Designing an antibody against a DUF2187 protein

How can an antibody grip a surface that mixes acidic loops with nonpolar and aromatic side chains on neighboring strands? Charged groups give up water only at a cost, while nonpolar ones need a close fit. That is the problem posed by this DUF2187 domain-containing protein from Lactobacillales. No binding measurements enter this account; every structure and outcome is a prediction.

Target sequence: MEIVDYLAKRVKIVSIENKIWIGRVSDYTTSADNDDEGEYICITPESGKLQGQPVVFYPNEIKKIELI

Starting antibody Fv: VH: QVQLKESGPGILQPSQTLSLTCSFSGFDDENSDAGMSWIRQPSGKGLEWLAHIDWDDDEYYNPSLKSRLKISKDTSNNQVFLKITSVDTADTATYYCVQFRHSYWGQGTSVTVSS VL: DIVLTQSPGSLAVSLGQRATISCRASESDPKFMAARSHWYQQKPGQPPKLLIYRAVLQASGIPDRFSGSGSRTDFTLTINPVEADDVATYYCQQYRKGRLTFGAGTKLEIK

Here is the predicted structure of the unmutated complex.
């Protein structure tokens, strides 16, 4: 999965915990910028408890991601 | 299932070398590639990170204490070690070993450096 | 080196009220300090216990009255409502390339 392709886009994420997250991918961090500990994206959820908060997702935490 | 237990000398004198052992058990494949850290806490005070060793053998040290610290591991016996040379009373603390990936902490071992 | 400054150093809150604890990093990683920011609770005679990870996510088994927020250099732990079991010291913490940094701690008491 190429998570960088979703940067700045509105997505639906199904996490490995089967939770649904809807929001815009507000940032992308390379593994190099993350001290070689893996790349990740950050979404800003549109609703729910964490609305407006940056939520980090590593590729192995994403079951499914799709543009919406 | 994962357990970490620290052991150490309890009491030692200034100028001696403090040797600590972290024995761990209950790691499965998902936990076996995590590194281990040493943290200390003087009574009633905050937490101070000392050292970390990755399972690929990279070693990291608190810069203010680096010249006195040595971390090492014995993978075949599920142990991680820390040595602190030239101790003084400021090294009196509870010492913890910690696996940060899943936030596993030992119960701590108390060390007193008495003059 | 990154220094984490917590405020206040101690806090007295009535049962049922809101407690707010702040943590400020002296330098920002230009991206996503949230990924590296965590909150711990420590009661006397016990090791620290993870409450909030990656700034906003509750650790397993942590009640909803504990929440985290913030971004970049400024992070907040909120306890609402405060219960008697919450008497403890709270630490913010960051992990970066094998290096761990802790704030000085905030002691929470019931008044």
């Amino acid at each position: 999965m190429e998570i960088v392709d979703y940067l700045a886009k509105r997505v639906k994420i199904v996490s490995i915990e089967n939770k649904i997250w809807i929001g815009r991918v507000s940032d992308y961090t390379t593994s190099a910028d993350n001290d070689d500990e893996g790349e990740y994206i950050c979404i800003t959820p549109e609703s729910g408890k964490l609305q407006g908060q940056p939520v980090v997702f590593y590729p192995n935490e994403i079951k499914k991601i799709e543009l919406i | 299932q994962v357990q970490l237990k620290e052991s150490g000398p309890g009491i030692l004198q200034p100028s001696q070398t403090l040797s600590l052992t972290c024995s761990f058990s209950g790691f499965d494949d998902e936990n076996s590639d995590a590194g281990m850290s040493w943290i200390r806490q003087p009574s009633g005070k905050g937490l101070e990170w000392l050292a970390h060793i990755d399972w690929d053998d990279d070693e990291y040290y608190n810069p203010s204490l680096k010249s006195r610290l040595k971390i090492s591991k014995d993978t075949s016996n599920n142990q991680v070690f820390l040595k602190i040379t030239s101790v003084d009373t400021a090294d009196t603390a509870t010492y913890y070993c910690v696996q940060f990936r899943h936030s596993y902490w030992g119960q701590g071992t108390s060390v007193t450096v008495s003059s | 080196d990154i220094v984490l400054t917590q405020s206040p150093g101690s806090l007295a809150v009535s049962l049922g009220q809101r407690a707010t604890i702040s943590c400020r990093a002296s330098e920002s990683d230009p991206k996503f300090m949230a990924a590296r920011s965590h909150w711990y609770q420590q009661k006397p005679g016990q090791p620290p216990k993870l409450l909030i990870y990656r700034a906003v996510l509750q650790a397993s088994g942590i009640p909803d009255r504990f929440s985290g927020s913030g971004s970049r250099t400024d992070f907040t732990l909120t306890i609402n409502p405060v219960e008697a079991d919450d008497v403890a010291t709270y630490y913010c913490q960051q992990y970066r390339k094998g290096r761990l940094t802790f704030g000085a701690g905030t002691k929470l008491e019931i008044k």

Numbering runs sequentially along each chain, and binder residues are marked VH or VL.

1. Problem: VL Y95, in CDR-L3, hydrogen-bonds to and lies against target E37. What does VL Y95E do? Solution: The edit is predicted to destabilize the complex and is dropped. The antibody takes a different pose, with the glutamate near target E61. Repulsion from this acidic surface is a likely cause.

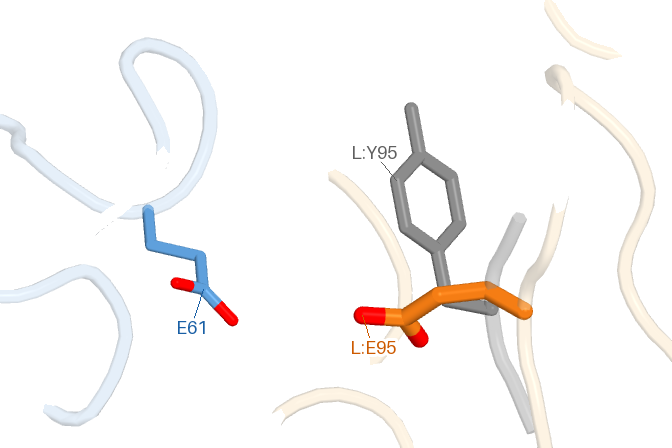
VL Y95E near target E61, with the old side chain gray, the new one orange and target residues blue. Dashes in these pictures mark polar contacts in a single prediction; the text follows the consensus of the predictions, so the two can differ.

2. Problem: VL F32 grazes target D27 and Y40, VL R36 hydrogen-bonds to target N34 and pairs with D35, and VL G98 has no lasting contact. How does VL F32M+R36F+G98A fare? Solution: It is computed to be highly unfavorable and is discarded. No reliable pose emerges. Losing the arginine's polar bonds may contribute, but the edits cannot be separated.

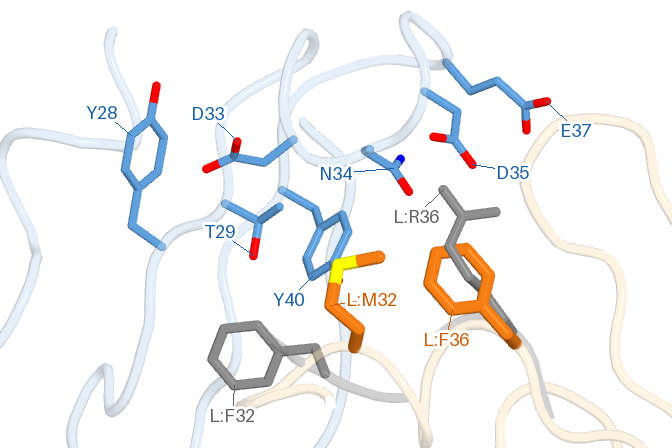
VL R36F and F32M with target residues including N34, D35 and Y40.

3. Problem: VL R54, in CDR-L2, rests on target V56 and Y58 and forms a salt bridge with E61, while VL R96 pairs with target D35. What follows from VL F32L+R54M+R96H? Solution: The mutant is predicted to destabilize the complex greatly and is set aside. Its placement is uncertain, perhaps because positive charges facing acids are gone.

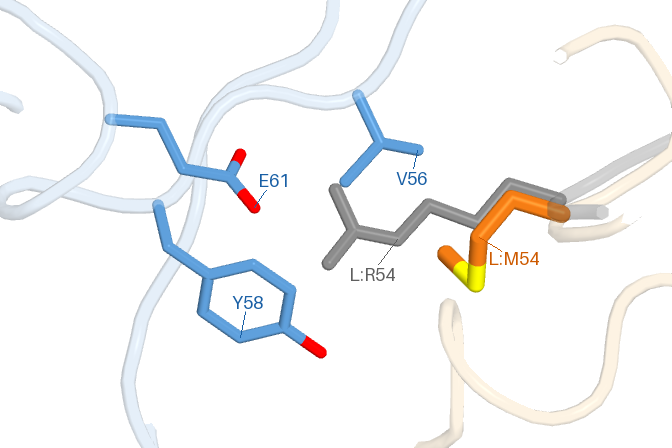
VL R54M with target V56, Y58 and E61.

4. Problem: VL F32I+Y95A+R96F changes residues that meet target D27 and Y40, E37, and D35, respectively. What is the effect? Solution: The combination is computed to be strongly unfavorable and is dropped. No dependable pose is found, and none of the new side chains could hydrogen-bond to the acids.

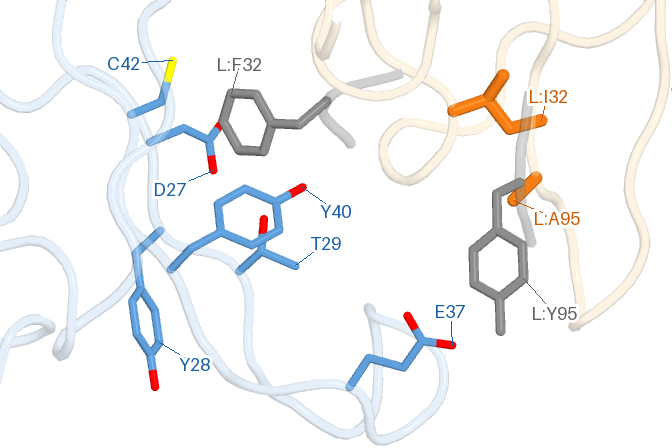
VL F32I and Y95A with target residues including D27, E37 and Y40.

5. Problem: VL R36, in CDR-L1, engages target N34 and D35. What does VL R36I do alone? Solution: It is computed to be unfavorable and is not kept. Isoleucine finds no lasting partner and the pose shifts. VL R54 gains a hydrogen bond to the target V56 backbone, but VL Y95 loses target E37 and VL G70 loses target Q53. The arginine probably helps hold the original orientation.

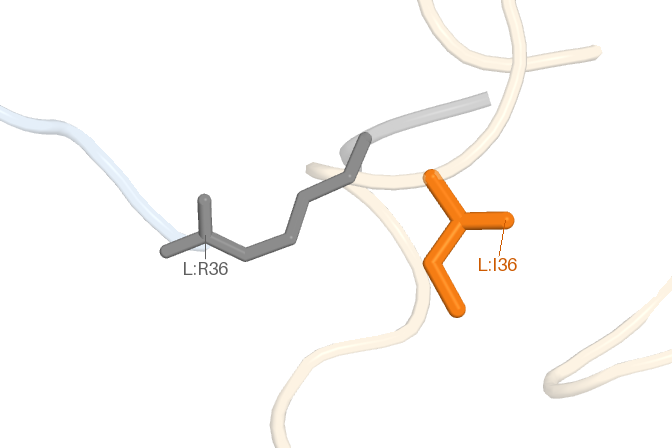
VL R36I, with no target residue near enough to be drawn.

6. Problem: VL R36W+R54L+Y95W replaces the partners of target N34 and D35, of V56, Y58 and E61, and of E37. How does it compare? Solution: A large destabilization of the complex is predicted, so it is discarded. The pose is unresolved; added bulk and lost charge are both plausible causes.

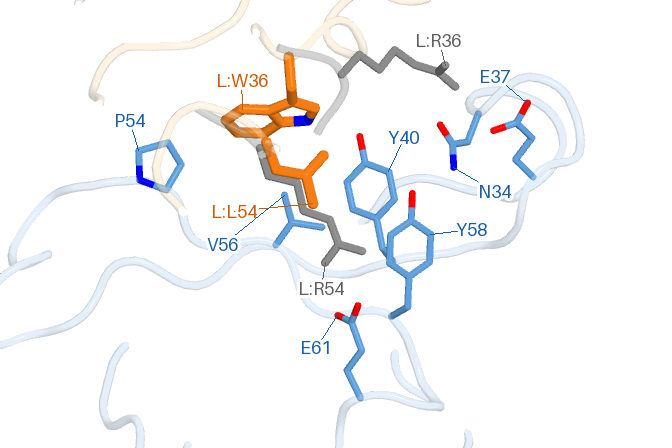
VL R36W and R54L with target residues including N34, V56, Y58 and E61.

7. Problem: VL D29 has no persistent contact, VL F32 brushes target D27 and Y40, and VL R54 bridges to target E61. What about VL D29Y+F32I+R54L? Solution: This mutant is computed to be very unfavorable and is dropped. No trustworthy pose forms. Losing VL R54 is a suspect, though not an isolated one.

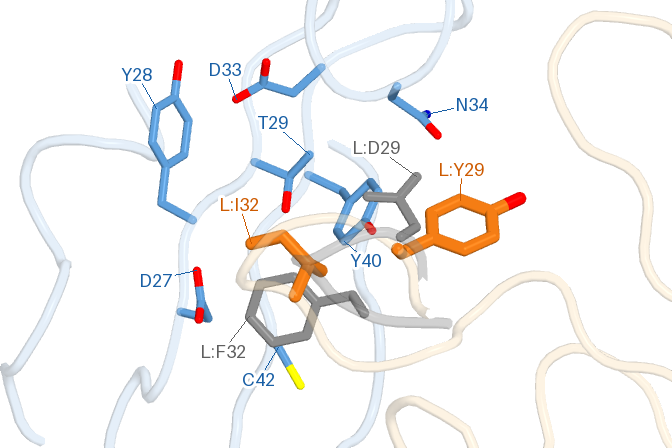
VL F32I and D29Y with target residues including D27, T29 and Y40.

8. Problem: VL A35 sits against target Y40 and V56, while VL R36 and R96 both pair with target D35. What does VL A35D+R36G+R96Y bring? Solution: It is predicted to destabilize the complex severely and is set aside. Placement is unreliable, plausibly because the edits remove positive charge and put an acid against a nonpolar patch.

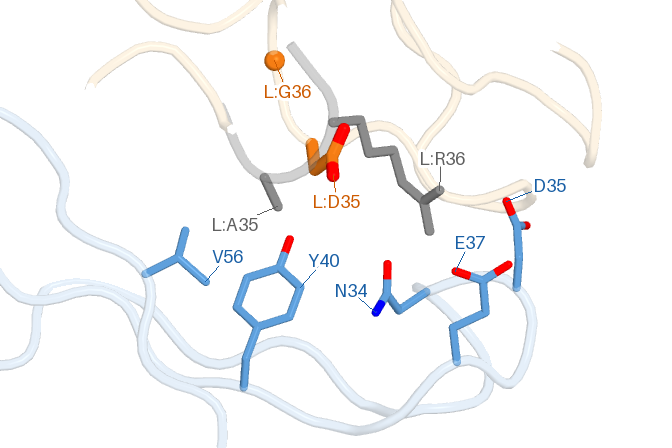
VL R36G and A35D with target residues including N34, D35, Y40 and V56.

9. Problem: VL R54 lies across target V56 and Y58 to reach E61. What happens with VL R54H alone? Solution: This single edit is computed to be highly unfavorable and is discarded. No convincing pose remains. Histidine is shorter and mostly neutral, which suggests that arginine's reach, charge or both matter here.

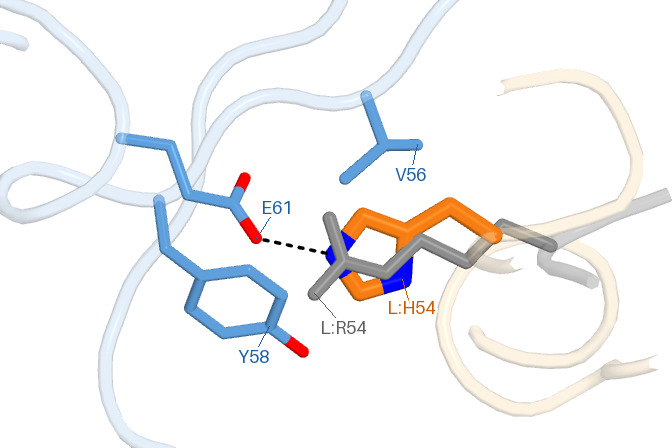
VL R54H with target V56, Y58 and E61.

10. Problem: VL Q58, in CDR-L2, hydrogen-bonds to target K49. How does VL Q58E fare? Solution: The edit is computed to be about neutral, and the best design so far stays. The hydrogen bond becomes a salt bridge, while VL Y95 stops packing against target E37. Since framework VL D64 already pairs with that lysine, another acid may add little.

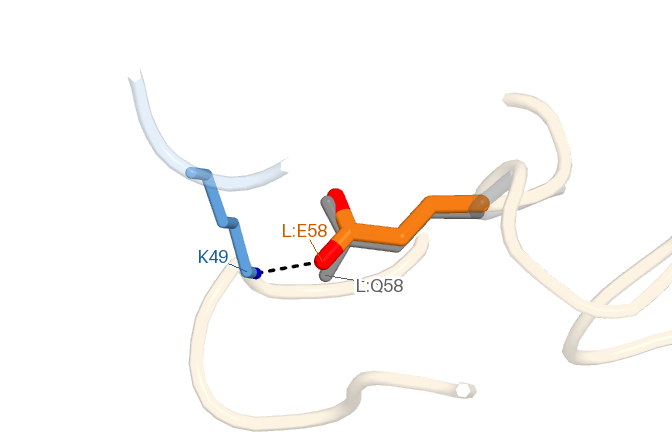
VL Q58E with target K49.

11. Problem: VL V56 nestles against target L50 and Q53, and VL R96 and K97 contact target D35. What results from VL V56R+R96K+K97L? Solution: The set is predicted to destabilize the complex sharply and is dropped. The pose is indeterminate. Arginine may fit poorly beside target L50, but the CDR-L3 edits could also be responsible.

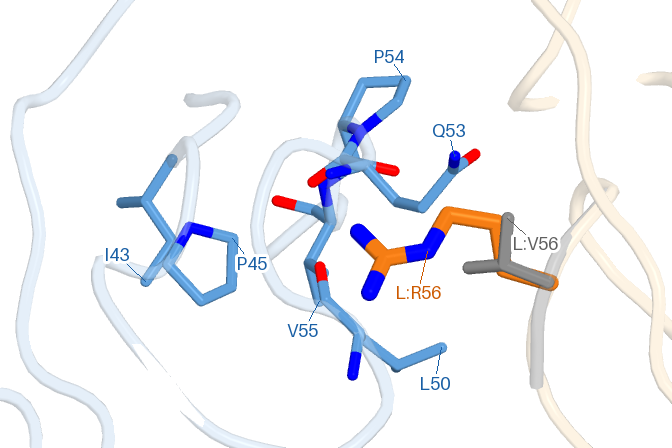
VL V56R with target residues including L50, Q53 and V55.

12. Problem: VL R36 bonds to target N34 and D35. What does VL R36L do? Solution: Predicted stability is essentially unchanged, and the edit is not adopted. The antibody takes another pose, with leucine against target L50. That nonpolar contact may offset the lost bonds, so arginine is not indispensable. The contacts do not fully explain why leucine and isoleucine differ.

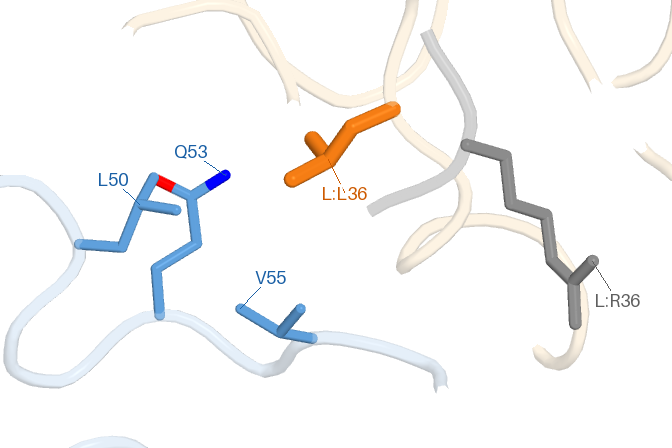
VL R36L with target L50, Q53 and V55.

13. Problem: The methyl of VL A35, in CDR-L1, touches target Y40 and V56. What is the effect of VL A35F? Solution: It is computed to be strongly unfavorable and is discarded. No settled pose appears, probably because the space is too tight for a ring.

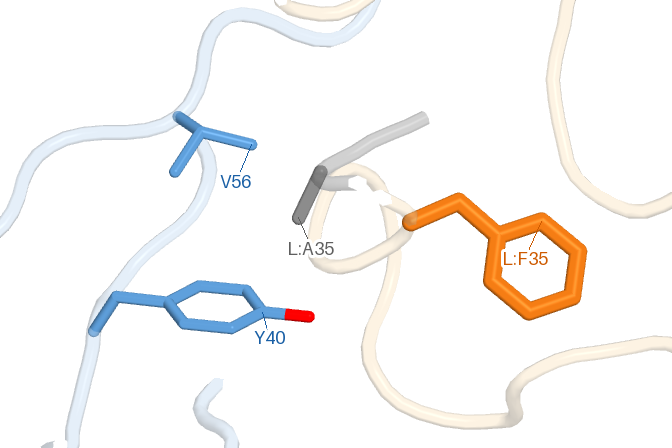
VL A35F with target Y40 and V56.

14. Problem: VL R54P+Y95W+R96M alters the partners of target E61, E37 and D35, respectively. How does it fare? Solution: The prediction is a large destabilization of the complex, and the mutant is dropped. Its pose is uncertain. Salt bridges are removed and proline may distort CDR-L2, but no single edit can be blamed.

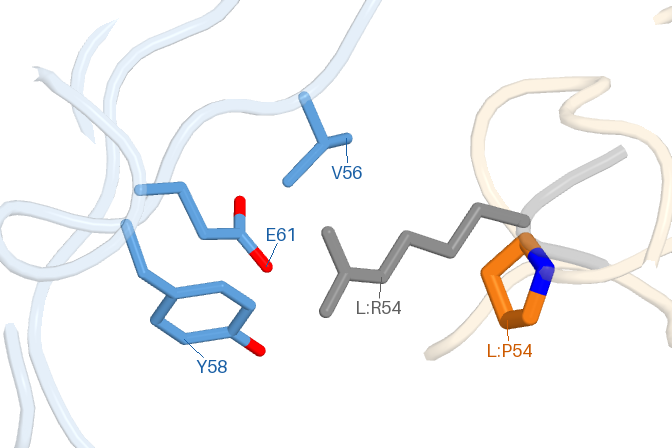
VL R54P with target V56, Y58 and E61.

15. Problem: VL F32 skims target D27 and Y40, VL L57 lightly meets target W21, L50 and V55, and VL Y95 bonds to target E37. What does VL F32W+L57V+Y95F do? Solution: It is computed to be very unfavorable and is set aside. No reliable pose is found. Tryptophan may crowd the interface, and phenylalanine lacks tyrosine's hydrogen-bonding hydroxyl.

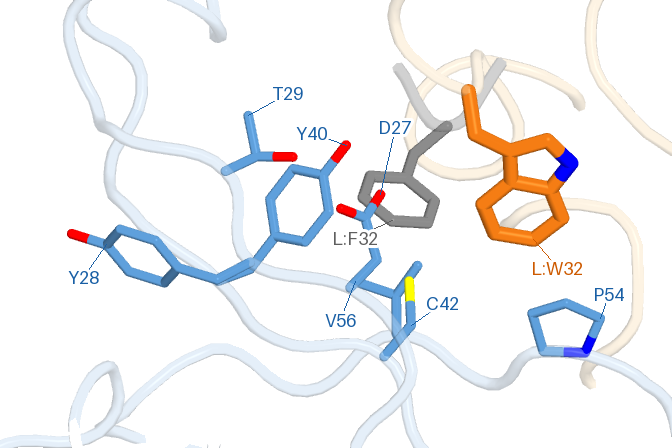
VL F32W with target residues including D27, T29 and Y40.

16. Problem: VH R101, in CDR-H3, has no lasting contact, VL F32 grazes target D27 and Y40, and VL Y95 bonds to target E37. What comes of VH R101K + VL F32N+Y95R? Solution: The mutant is predicted to stabilize the complex and becomes the best design so far, with all three edits carried forward. VL N32 hydrogen-bonds to target D27 and makes a backbone hydrogen bond with Y40. VL R95 forms a salt bridge with target E37, while VH K101 still has no steady partner. Better polar matching is the likely reason, though no edit is tested alone.

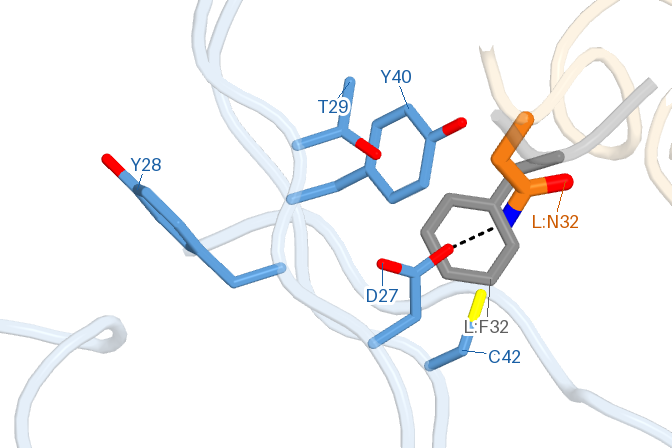
VL F32N with target residues including D27, T29 and Y40.

17. Problem: In the best design so far, VL A34 of CDR-L1 only just reaches target V56. What does VL A34L do? Solution: The edit is computed to be favorable and is kept. Leucine settles against target P54 and V56, probably filling space that alanine leaves open. VL K31 now touches target D33 and VL N32 hydrogen-bonds to target T29, while VL G70 loses its bond to target Q53 and VL K97 packs less against target D35.

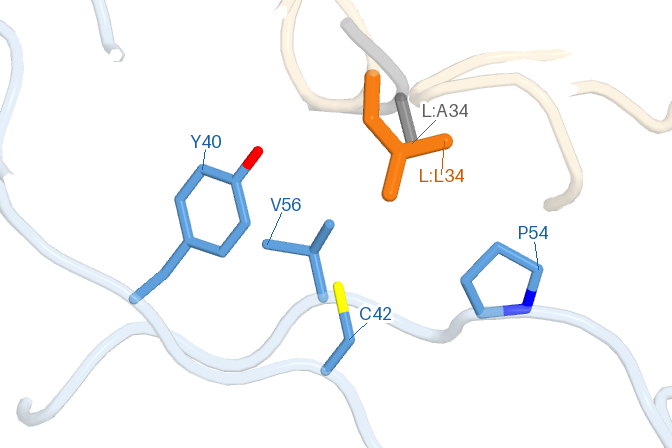
VL A34L with target Y40, C42, P54 and V56.

The best design overall carries VH R101K + VL F32N+A34L+Y95R. It is computed to be far more favorable than the start, with a confidently modelled interface.

Final sequence: VH: QVQLKESGPGILQPSQTLSLTCSFSGFDDENSDAGMSWIRQPSGKGLEWLAHIDWDDDEYYNPSLKSRLKISKDTSNNQVFLKITSVDTADTATYYCVQFKHSYWGQGTSVTVSS VL: DIVLTQSPGSLAVSLGQRATISCRASESDPKNMLARSHWYQQKPGQPPKLLIYRAVLQASGIPDRFSGSGSRTDFTLTINPVEADDVATYYCQQRRKGRLTFGAGTKLEIK

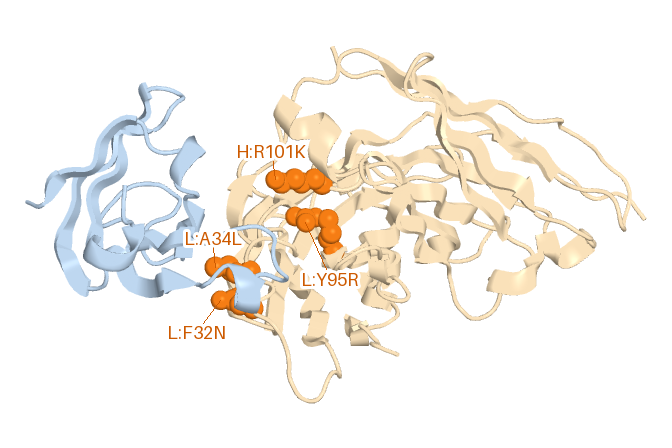
The final complex, with the target pale blue, the binder pale orange and the changed side chains as orange spheres.

What does this target want? The predictions favor a VL interface with polar and positive groups around a fitted nonpolar center. On the acidic side, VL R54 pairs with target E61, VL R95 with E37, VL R36 with D35, and framework VL R72 with D33. A small polar side chain appears to suit VL 32, where asparagine ends up bonded to target T29 and Y40. Target K49 is served by VL D64 and by glutamine or glutamate at VL 58.

In the center, the predictions favor leucine at VL 34 against target P54 and V56, a small alanine at VL 35 against target Y40 and V56, and the retained valine at VL 56 beside target L50. They argue against replacing VL R54, a bulky ring at VL 35, an acid at VL 95, isoleucine at VL 36, and trading several charged contacts for nonpolar groups at once.